# Side-chain swaps in a nanobody against a carboxymuconolactone decarboxylase family protein

The target, a carboxymuconolactone decarboxylase family protein from Desulfovibrionaceae (possibly a single domain of it): MLIIDHLTRENATGLVKDFYSRIPETIEIPAPMLVMSGSEGLFEKLAGTMSYFGAHESFEPYIPAAIRYIIASLKGYQACIDFNEKLLMAMGVDTEELKTLATDPLKSNFAPNERALLDFAKLAVTRPEEIDAETLEAIKAEGWKESDLVDAVYHAASVGATEVLTKTFSI

The starting binder, a 117-residue nanobody (VHH): QVQLVESGGGLVQSGDSLRLSCTASGRRIKYLFMGWYRQAPGKRRELVADISGAGTTNYADSVKGRFTISRDNTKDTVYLQMNSLKPEDTAVYYCNALVPGMGYDYWGKGTQVTVSS

The two are predicted to dock like this:
Amino acid sequence: MLIIDHLTRENATGLVKDFYSRIPETIEIPAPMLVMSGSEGLFEKLAGTMSYFGAHESFEPYIPAAIRYIIASLKGYQACIDFNEKLLMAMGVDTEELKTLATDPLKSNFAPNERALLDFAKLAVTRPEEIDAETLEAIKAEGWKESDLVDAVYHAASVGATEVLTKTFSI
Amino acid sequence: QVQLVESGGGLVQSGDSLRLSCTASGRRIKYLFMGWYRQAPGKRRELVADISGAGTTNYADSVKGRFTISRDNTKDTVYLQMNSLKPEDTAVYYCNALVPGMGYDYWGKGTQVTVSS
């Protein structure tokens, strides 16, 4: 239960309503989005960031959700797992693929370069100190730009930020 | 960038059928939510039907049983089969492609459907 004022699907207007409308009605609005709706200025900037990933020139539409799913699975962050599982399934990712993705992205059925990117994002969150120039060259050899790597790592790290927001303002 | 082009609109009589098509370019639609919206003169744009990447469909109450949405991912095309058309169905029909949960979507320019009594 959230302990701060927030906007719901029923009472949201403007930017918040527009963003909520892009989450399928069968899926509950995630708690961190409800929390952020209490800060319109922050919500605007973070919504812009999500739109950037939605329109990402290098990432297939499922990649941001796959990143969040992997990181949430590592953390045992069940609400984030459930949310991104539903999004991935709605995009057509099957149940066996989800199990593989949560366990070992390198064994998933994504394209070889995508598997490498997802594993890199996981490594960045778990053992960033093990990333060196050789690691970066290997990922770039898969065709990823440095900006793609920055984007993936930032998005992966954001799962932790949303967890903090939710826990701080929930009972 | 995704570009969406609608076709198949026109003038028909009450009770007739039409099939709308929306072809995407720039990205594959396989993982996107695809949808049809409509806007009648003086009214707000409203959802008609959508279909997830997994093939799950959703319909507005006013069209249930008469309209069917479908997708052909190999042609990057989504269809709206409109049967038993009524004058109330007269509107500009817009194709929409949505990346669920990312706050971003694409819209077509629309195609006119006019149903005379």
């Amino acid at each position: 239960m959230l302990i701060i004022d927030h906007l719901t699907r029923e009472n949201a207007t403007g930017l918040v309503k527009d963003f909520y409308s892009r989450i399928p009605e069968t899926i509950e609005i995630p708690a961190p989005m409800l929390v952020m709706s209490g800060s319109e200025g922050l919500f605007e900037k973070l919504a812009g960031t999500m739109s950037y990933f939605g329109a990402h020139e290098s990432f297939e539409p499922y990649i941001p959700a796959a990143i969040r799913y992997i990181i949430a699975s590592l953390k045992g962050y069940q609400a984030c797992i459930d949310f991104n599982e539903k999004l991935l399934m709605a995009m057509g990712v099957d149940t066996e693929e989800l199990k593989t993705l949560a366990t070992d992205p390198l064994k998933s059925n994504f394209a070889p370069n995508e598997r490498a990117l997802l594993d890199f994002a996981k490594l960045a969150v778990t053992r960033p100190e093990e990333i060196d120039a050789e690691t970066l060259e290997a990922i770039k050899a898969e065709g990823w730009k440095e900006s793609d790597l920055v984007d993936a790592v930032y998005h992966a790290a954001s799962v932790g930020a949303t967890e903090v927001l939710t826990k701080t303002f929930s009972i | 960038q995704v570009q969406l082009v609608e076709s198949g609109g026109g003038l028909v009589q009450s009770g007739d059928s039409l099939r709308l098509s929306c072809t995407a370019s720039g990205r594959r639609i396989k993982y996107l939510f695809m949808g049809w919206y409509r806007q009648a003169p003086g009214k707000r744009r409203e959802l008609v039907a959508d279909i997830s990447g997994a093939g799950t469909t959703n319909y507005a109450d006013s069209v249930k049983g008469r309209f069917t949405i479908s997708r052909d991912n190999t042609k990057d095309t989504v269809y709206l089969q409109m049967n038993s058309l009524k004058p109330e169905d007269t509107a500009v029909y817009y194709c929409n492609a949505l990346v669920p949960g990312m706050g971003y979507d694409y819209w077509g320019k629309g195609t006119q459907v006019t149903v005379s009594s």

The site on the target spans several helices and their connecting loops. At the start, the binder's CDR1 lies against target Pro24, Pro61, Tyr62, Ala90 and Met91, and its CDR2 forms backbone hydrogen bonds with target Ala90. CDR3 covers the helical stretch from target Met50 to Ala55 and also reaches Arg22. Residues are numbered sequentially along each chain, not by an antibody scheme.

All structures and changes in binding described here are computed, and none is measured. Each candidate carries one swap and is compared with the parent, the best design up to that point.

## CDR3 and the CDR2 contact with target Ala90

Met102Gln, in CDR3, comes out far ahead of the starting design in the prediction. The methionine packs against target Met50, Phe53, Gly54 and Pro64. Glutamine keeps most of that packing and adds hydrogen bonds to target Arg68 and the Met50 backbone, while its own backbone bonds to that of target Ser51. Elsewhere, binder Tyr31 gains contact with target Pro61, and binder Arg27 loses its bond to the target His56 backbone. The gain probably arises because glutamine has a similar reach to methionine but ends in an amide, which can satisfy the polar groups in this partly greasy recess. The candidate becomes the parent.

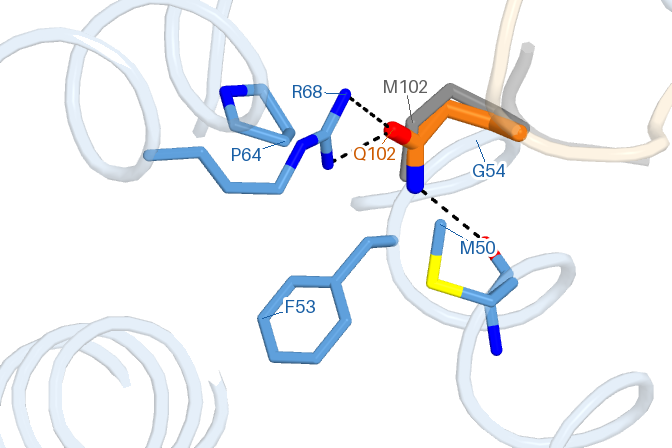
Met102Gln is shown near target Met50, Phe53, Gly54, Pro64 and Arg68, with the old side chain in gray, the new one in orange and target residues in blue. In every panel, a dashed line is a polar contact in that particular model; the text counts only contacts that most of the models share.

Asp105Asn, further along CDR3, is computed to be strongly unfavorable. In this parent the aspartate lies against target Arg22 and forms a salt bridge with it. Asparagine has nearly the same shape but no charge, and the candidate cannot be placed reliably on the target. This suggests that the charge pair helps to anchor the present parent, which keeps Asp105.

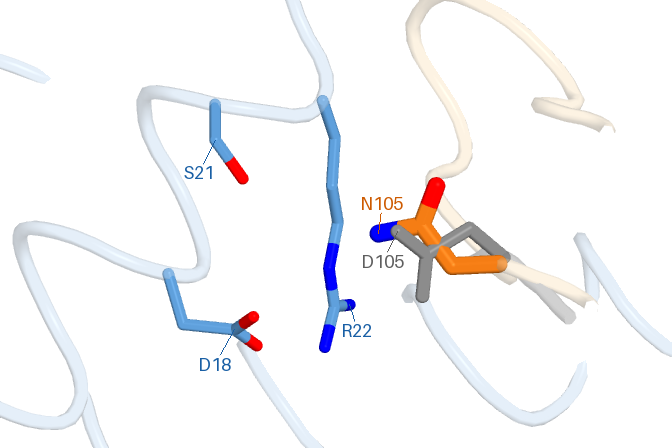
Asp105Asn is shown with target Asp18, Ser21 and Arg22.

With Ser52Asn in CDR2, the candidate comes out ahead in the prediction. Serine only grazes target Ala90, whereas the somewhat longer asparagine rests against it. The model also gains contact between binder Phe33 and target Met91, and a hydrogen bond from the binder Gly103 backbone to target Arg22. A modest increase in size appears to close a gap without disturbing the neighboring backbone bonds. Asn52 is carried forward.

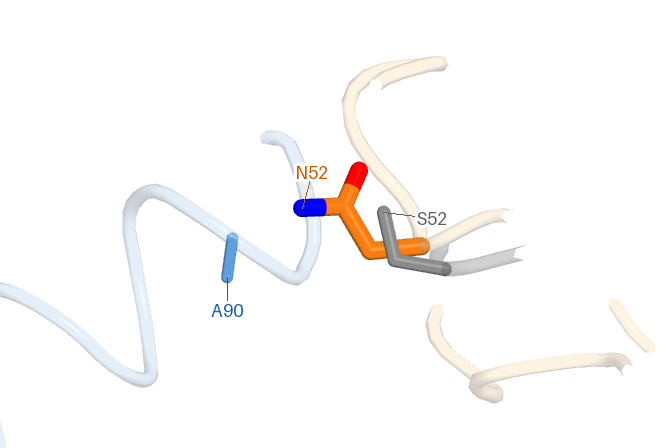
Ser52Asn is shown beside target Ala90.

Gly103Trp, in CDR3, is computed to be favorable. Glycine offers only its backbone hydrogen bond to target Arg22. Tryptophan gives up that bond and lays its indole against target Phe19, Ile23, Pro24, Ile27 and Leu87. Burying this hydrophobic pocket plausibly outweighs both the lost bond and a new close approach of like charges, between binder framework Arg44 and target Lys17. The parent now carries Asn52, Gln102 and Trp103.

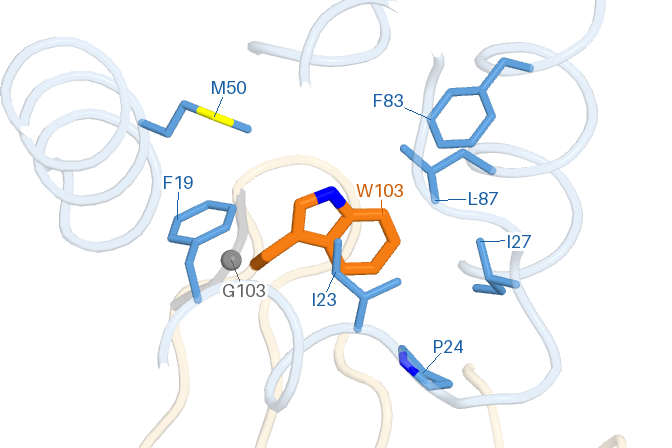
Gly103Trp is shown among target Phe19, Ile23, Pro24, Ile27 and Leu87.

## The target Pro61 and Arg22 regions

Tyr31Asp, in CDR1, falls far behind the parent in the prediction. The tyrosine packs against target Pro61, Tyr62 and Met91, a largely nonpolar surface well suited to an aromatic ring. With aspartate, no dependable arrangement of the complex emerges. A short, charged side chain presumably cannot cover that surface and is costly to shield from water. Tyr31 stays.

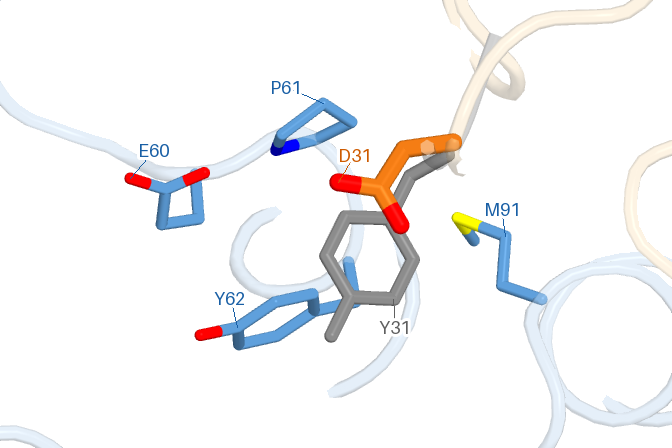
Tyr31Asp is shown with target Glu60, Pro61, Tyr62 and Met91.

Asp105Asn, now made in the parent that includes Asn52 and Trp103, comes out level in the prediction. Here the aspartate touches target Arg22 without forming a salt bridge, and asparagine merely brushes it. Binder Arg27 meanwhile gains contact with target Pro61 and a bond to the His56 backbone. The contrast with the earlier result suggests that the charge matters when it is actually paired, and much less once the interface has other support. The parent is unchanged.

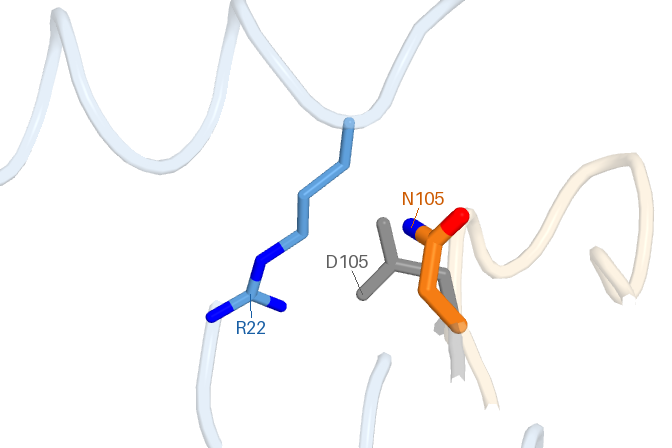
Asp105Asn is shown beside target Arg22.

For Val99Ser, in CDR3, the computed effect is about neutral. Valine packs against target Gly54 and Pro61. Serine loses the proline contact but stays against Gly54 and forms a hydrogen bond to its backbone, and binder Arg27 again picks up target His56 and Pro61. The polar gains seem to roughly offset the lost packing, so Val99 is retained.

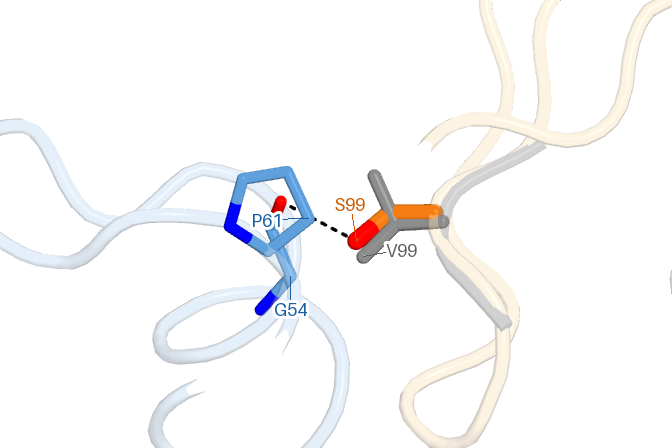
Val99Ser is shown with target Gly54 and Pro61.

Trp103Tyr, in CDR3, is computed to be unfavorable. Tyrosine shares tryptophan's contacts with target Phe19 and Ile23, but it meets Met33 and Met50 in place of Pro24, Ile27 and Leu87. The likely explanation is that the broad indole fills this pocket better than a single ring tipped with a polar hydroxyl. The parent keeps Trp103.

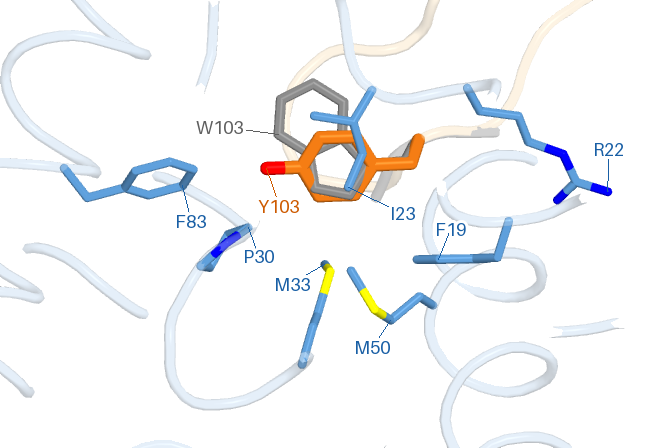
Trp103Tyr is shown among target Phe19, Ile23, Met33 and Met50.

## CDR1 and CDR2 along the target surface

The CDR1 swap Arg27Tyr leaves the candidate far behind in the prediction. In the parent, the arginine donates a hydrogen bond to the backbone of target Gly54. The tyrosine variant has no trustworthy modelled position on the target. A long, flexible donor may reach backbone carbonyls that a rigid ring cannot, although Arg27 changes partners between models and that bond alone hardly explains so large a drop. Arg27 remains.

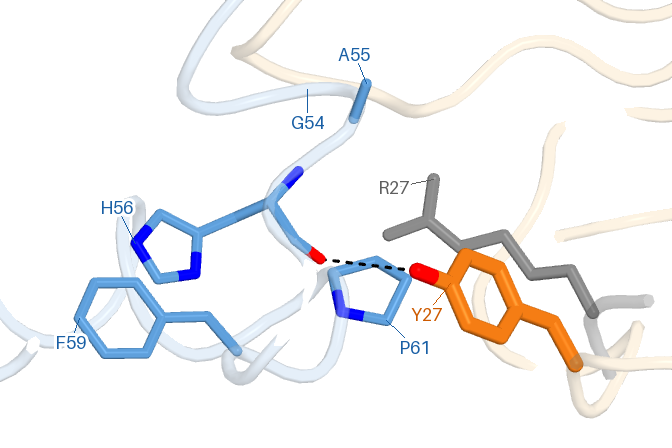
Arg27Tyr is shown with target Gly54, Ala55, His56, Phe59 and Pro61.

Asn52Tyr, in CDR2, is computed to be highly unfavorable. Tyrosine still packs against target Ala90, as asparagine does, but other contacts suffer. Binder Ala54 loses both its packing and its backbone hydrogen bond with target Ala90, and binder Pro100 loses contact with target Leu87. The ring probably props the loop away from the helix. Position 52 thus seems to suit an intermediate size, with serine a little short and tyrosine too bulky, and Asn52 is kept.

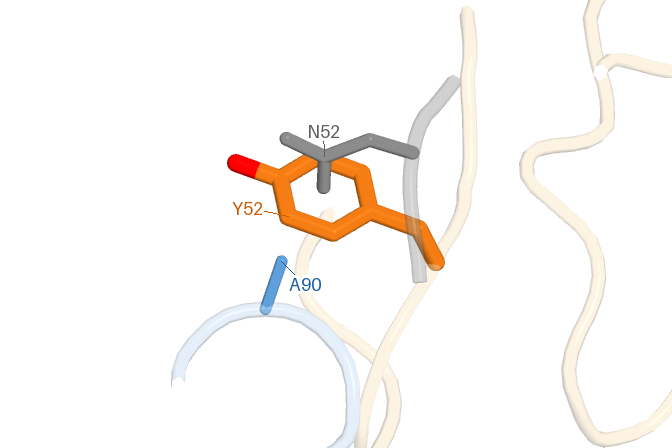
Asn52Tyr is shown beside target Ala90.

Tyr31Lys, in CDR1, comes out far behind in the prediction. The ring that covers target Pro61, Tyr62 and Met91 is replaced by a flexible, positively charged chain, and the binder's placement becomes uncertain. Since aspartate fares similarly, the problem is probably the exchange of aromatic packing for a charge of either sign. The parent retains Tyr31.

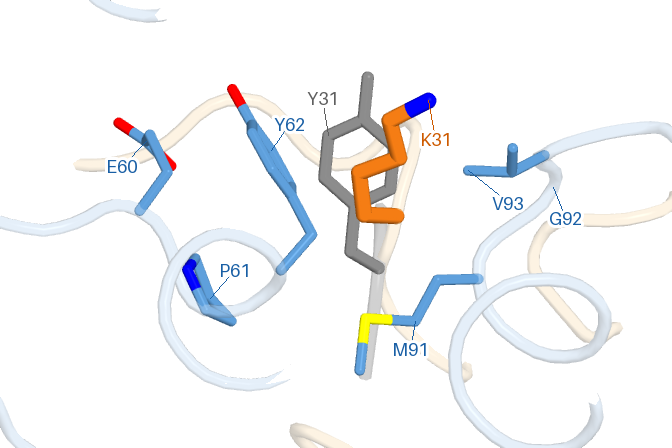
Tyr31Lys is shown with target Glu60, Pro61, Tyr62 and Met91.

## Around target Leu87, Ala90 and Met91

The computed effect of Gly101Val, in CDR3, is strongly unfavorable. Glycine only skims target Met50, Arg68 and Leu87. Valine packs against target Pro64, Ala65 and Met91, and its backbone forms a hydrogen bond to Arg68. Binder Arg27 also bonds to the target His56 backbone, and binder Arg44 is no longer close to target Lys17. These changes look helpful and do not account for the result. One possibility is that the loop needs a backbone shape or a tight fit that a branched side chain strains. Gly101 stays.

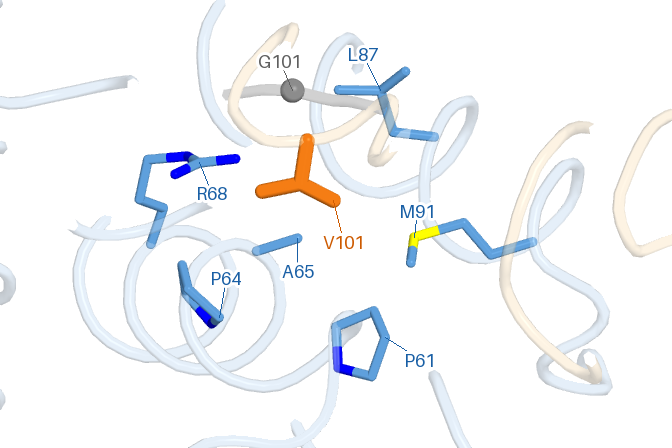
Gly101Val is shown among target Pro64, Ala65, Arg68, Leu87 and Met91.

Gly53Ala, in CDR2, comes out behind in the prediction. Alanine preserves the glycine's backbone hydrogen bond with target Ala90 and adds packing against Met91, so the contacts show no obvious defect. Even a methyl group may crowd this close approach of the two backbones, or restrict the turn of the loop. The swap is not carried forward.

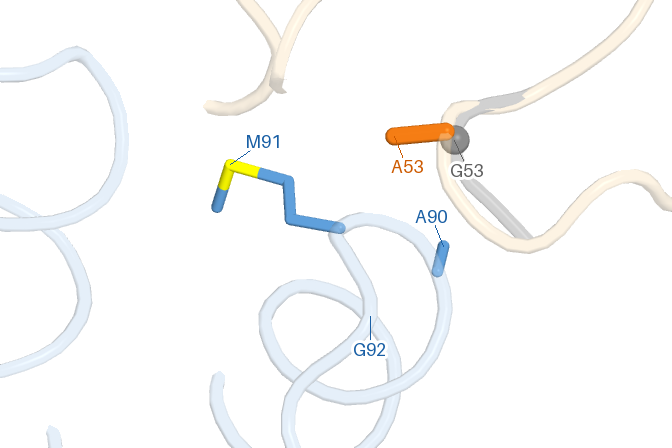
Gly53Ala is shown with target Ala90, Met91 and Gly92.

Gly53Val, at the same position, is computed to be strongly unfavorable. Where glycine allows backbone pairing with target Ala90, valine yields no reliable model of the complex. The penalty grows from alanine to valine, which supports the inference that there is little room here for any side chain. The parent keeps Gly53.

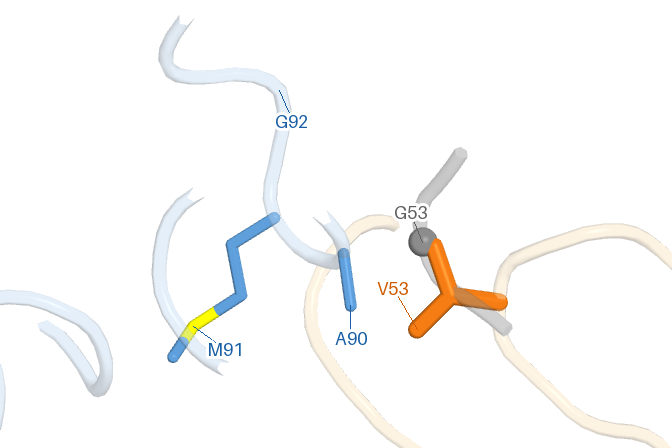
Gly53Val is shown with target Ala90, Met91 and Gly92.

Phe33Leu, in CDR1, puts the candidate far behind in the prediction. Phenylalanine packs against target Ala90, and with leucine the binder finds no well-defined placement. Both residues are hydrophobic, so the size or flatness of the ring may be what matters, perhaps also as a support for the binder's own loops. The lost target contact by itself is a thin explanation. Phe33 is retained.

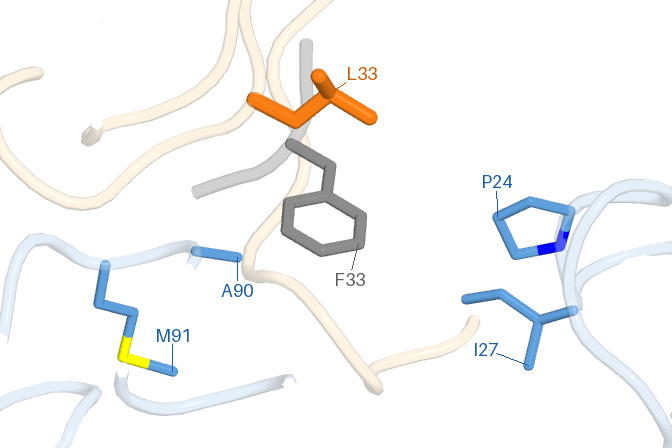
Phe33Leu is shown with target Pro24, Ile27, Ala90 and Met91.

## The resulting interface

The best design overall carries Ser52Asn, Met102Gln and Gly103Trp. It comes out far ahead of the starting nanobody in the prediction, and its interface is modelled with confidence.

Its sequence: QVQLVESGGGLVQSGDSLRLSCTASGRRIKYLFMGWYRQAPGKRRELVADINGAGTTNYADSVKGRFTISRDNTKDTVYLQMNSLKPEDTAVYYCNALVPGQWYDYWGKGTQVTVSS

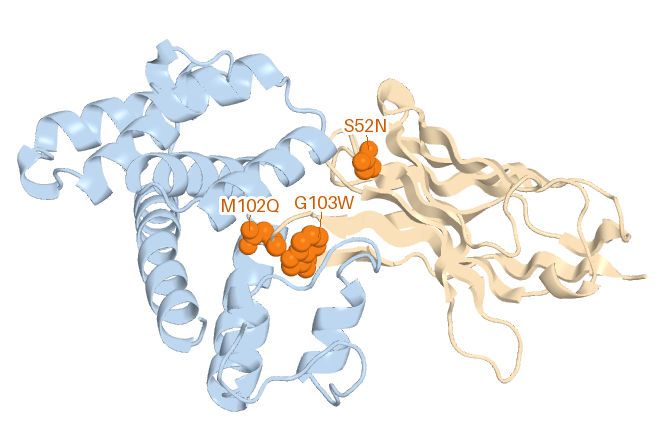
The whole final complex is shown with the target in pale blue, the binder in pale orange and the side chains that differ from the start as orange spheres.

Against this target, the predictions favor a CDR3 that combines polar anchoring with hydrophobic burial. Binder position 102 suits glutamine, which reaches target Arg68 and the Met50 backbone, and position 103 suits a large indole in the pocket lined by target Phe19, Ile23, Pro24, Ile27 and Leu87. In CDR1, they favor aromatic rings at position 31, over target Pro61, Tyr62 and Met91, and at position 33, against target Ala90, together with arginine at 27. In CDR2, they favor a medium-sized asparagine at 52 and glycine at 53, preserving the backbone bonds to target Ala90.

Position 99 tolerates valine or serine, and the negative charge at 105 appears to matter only when it pairs with target Arg22. The predictions argue against a charge at 31, tyrosine at 27, 52 or 103, leucine at 33, and added bulk at Gly53 or Gly101, even when that bulk creates new contacts.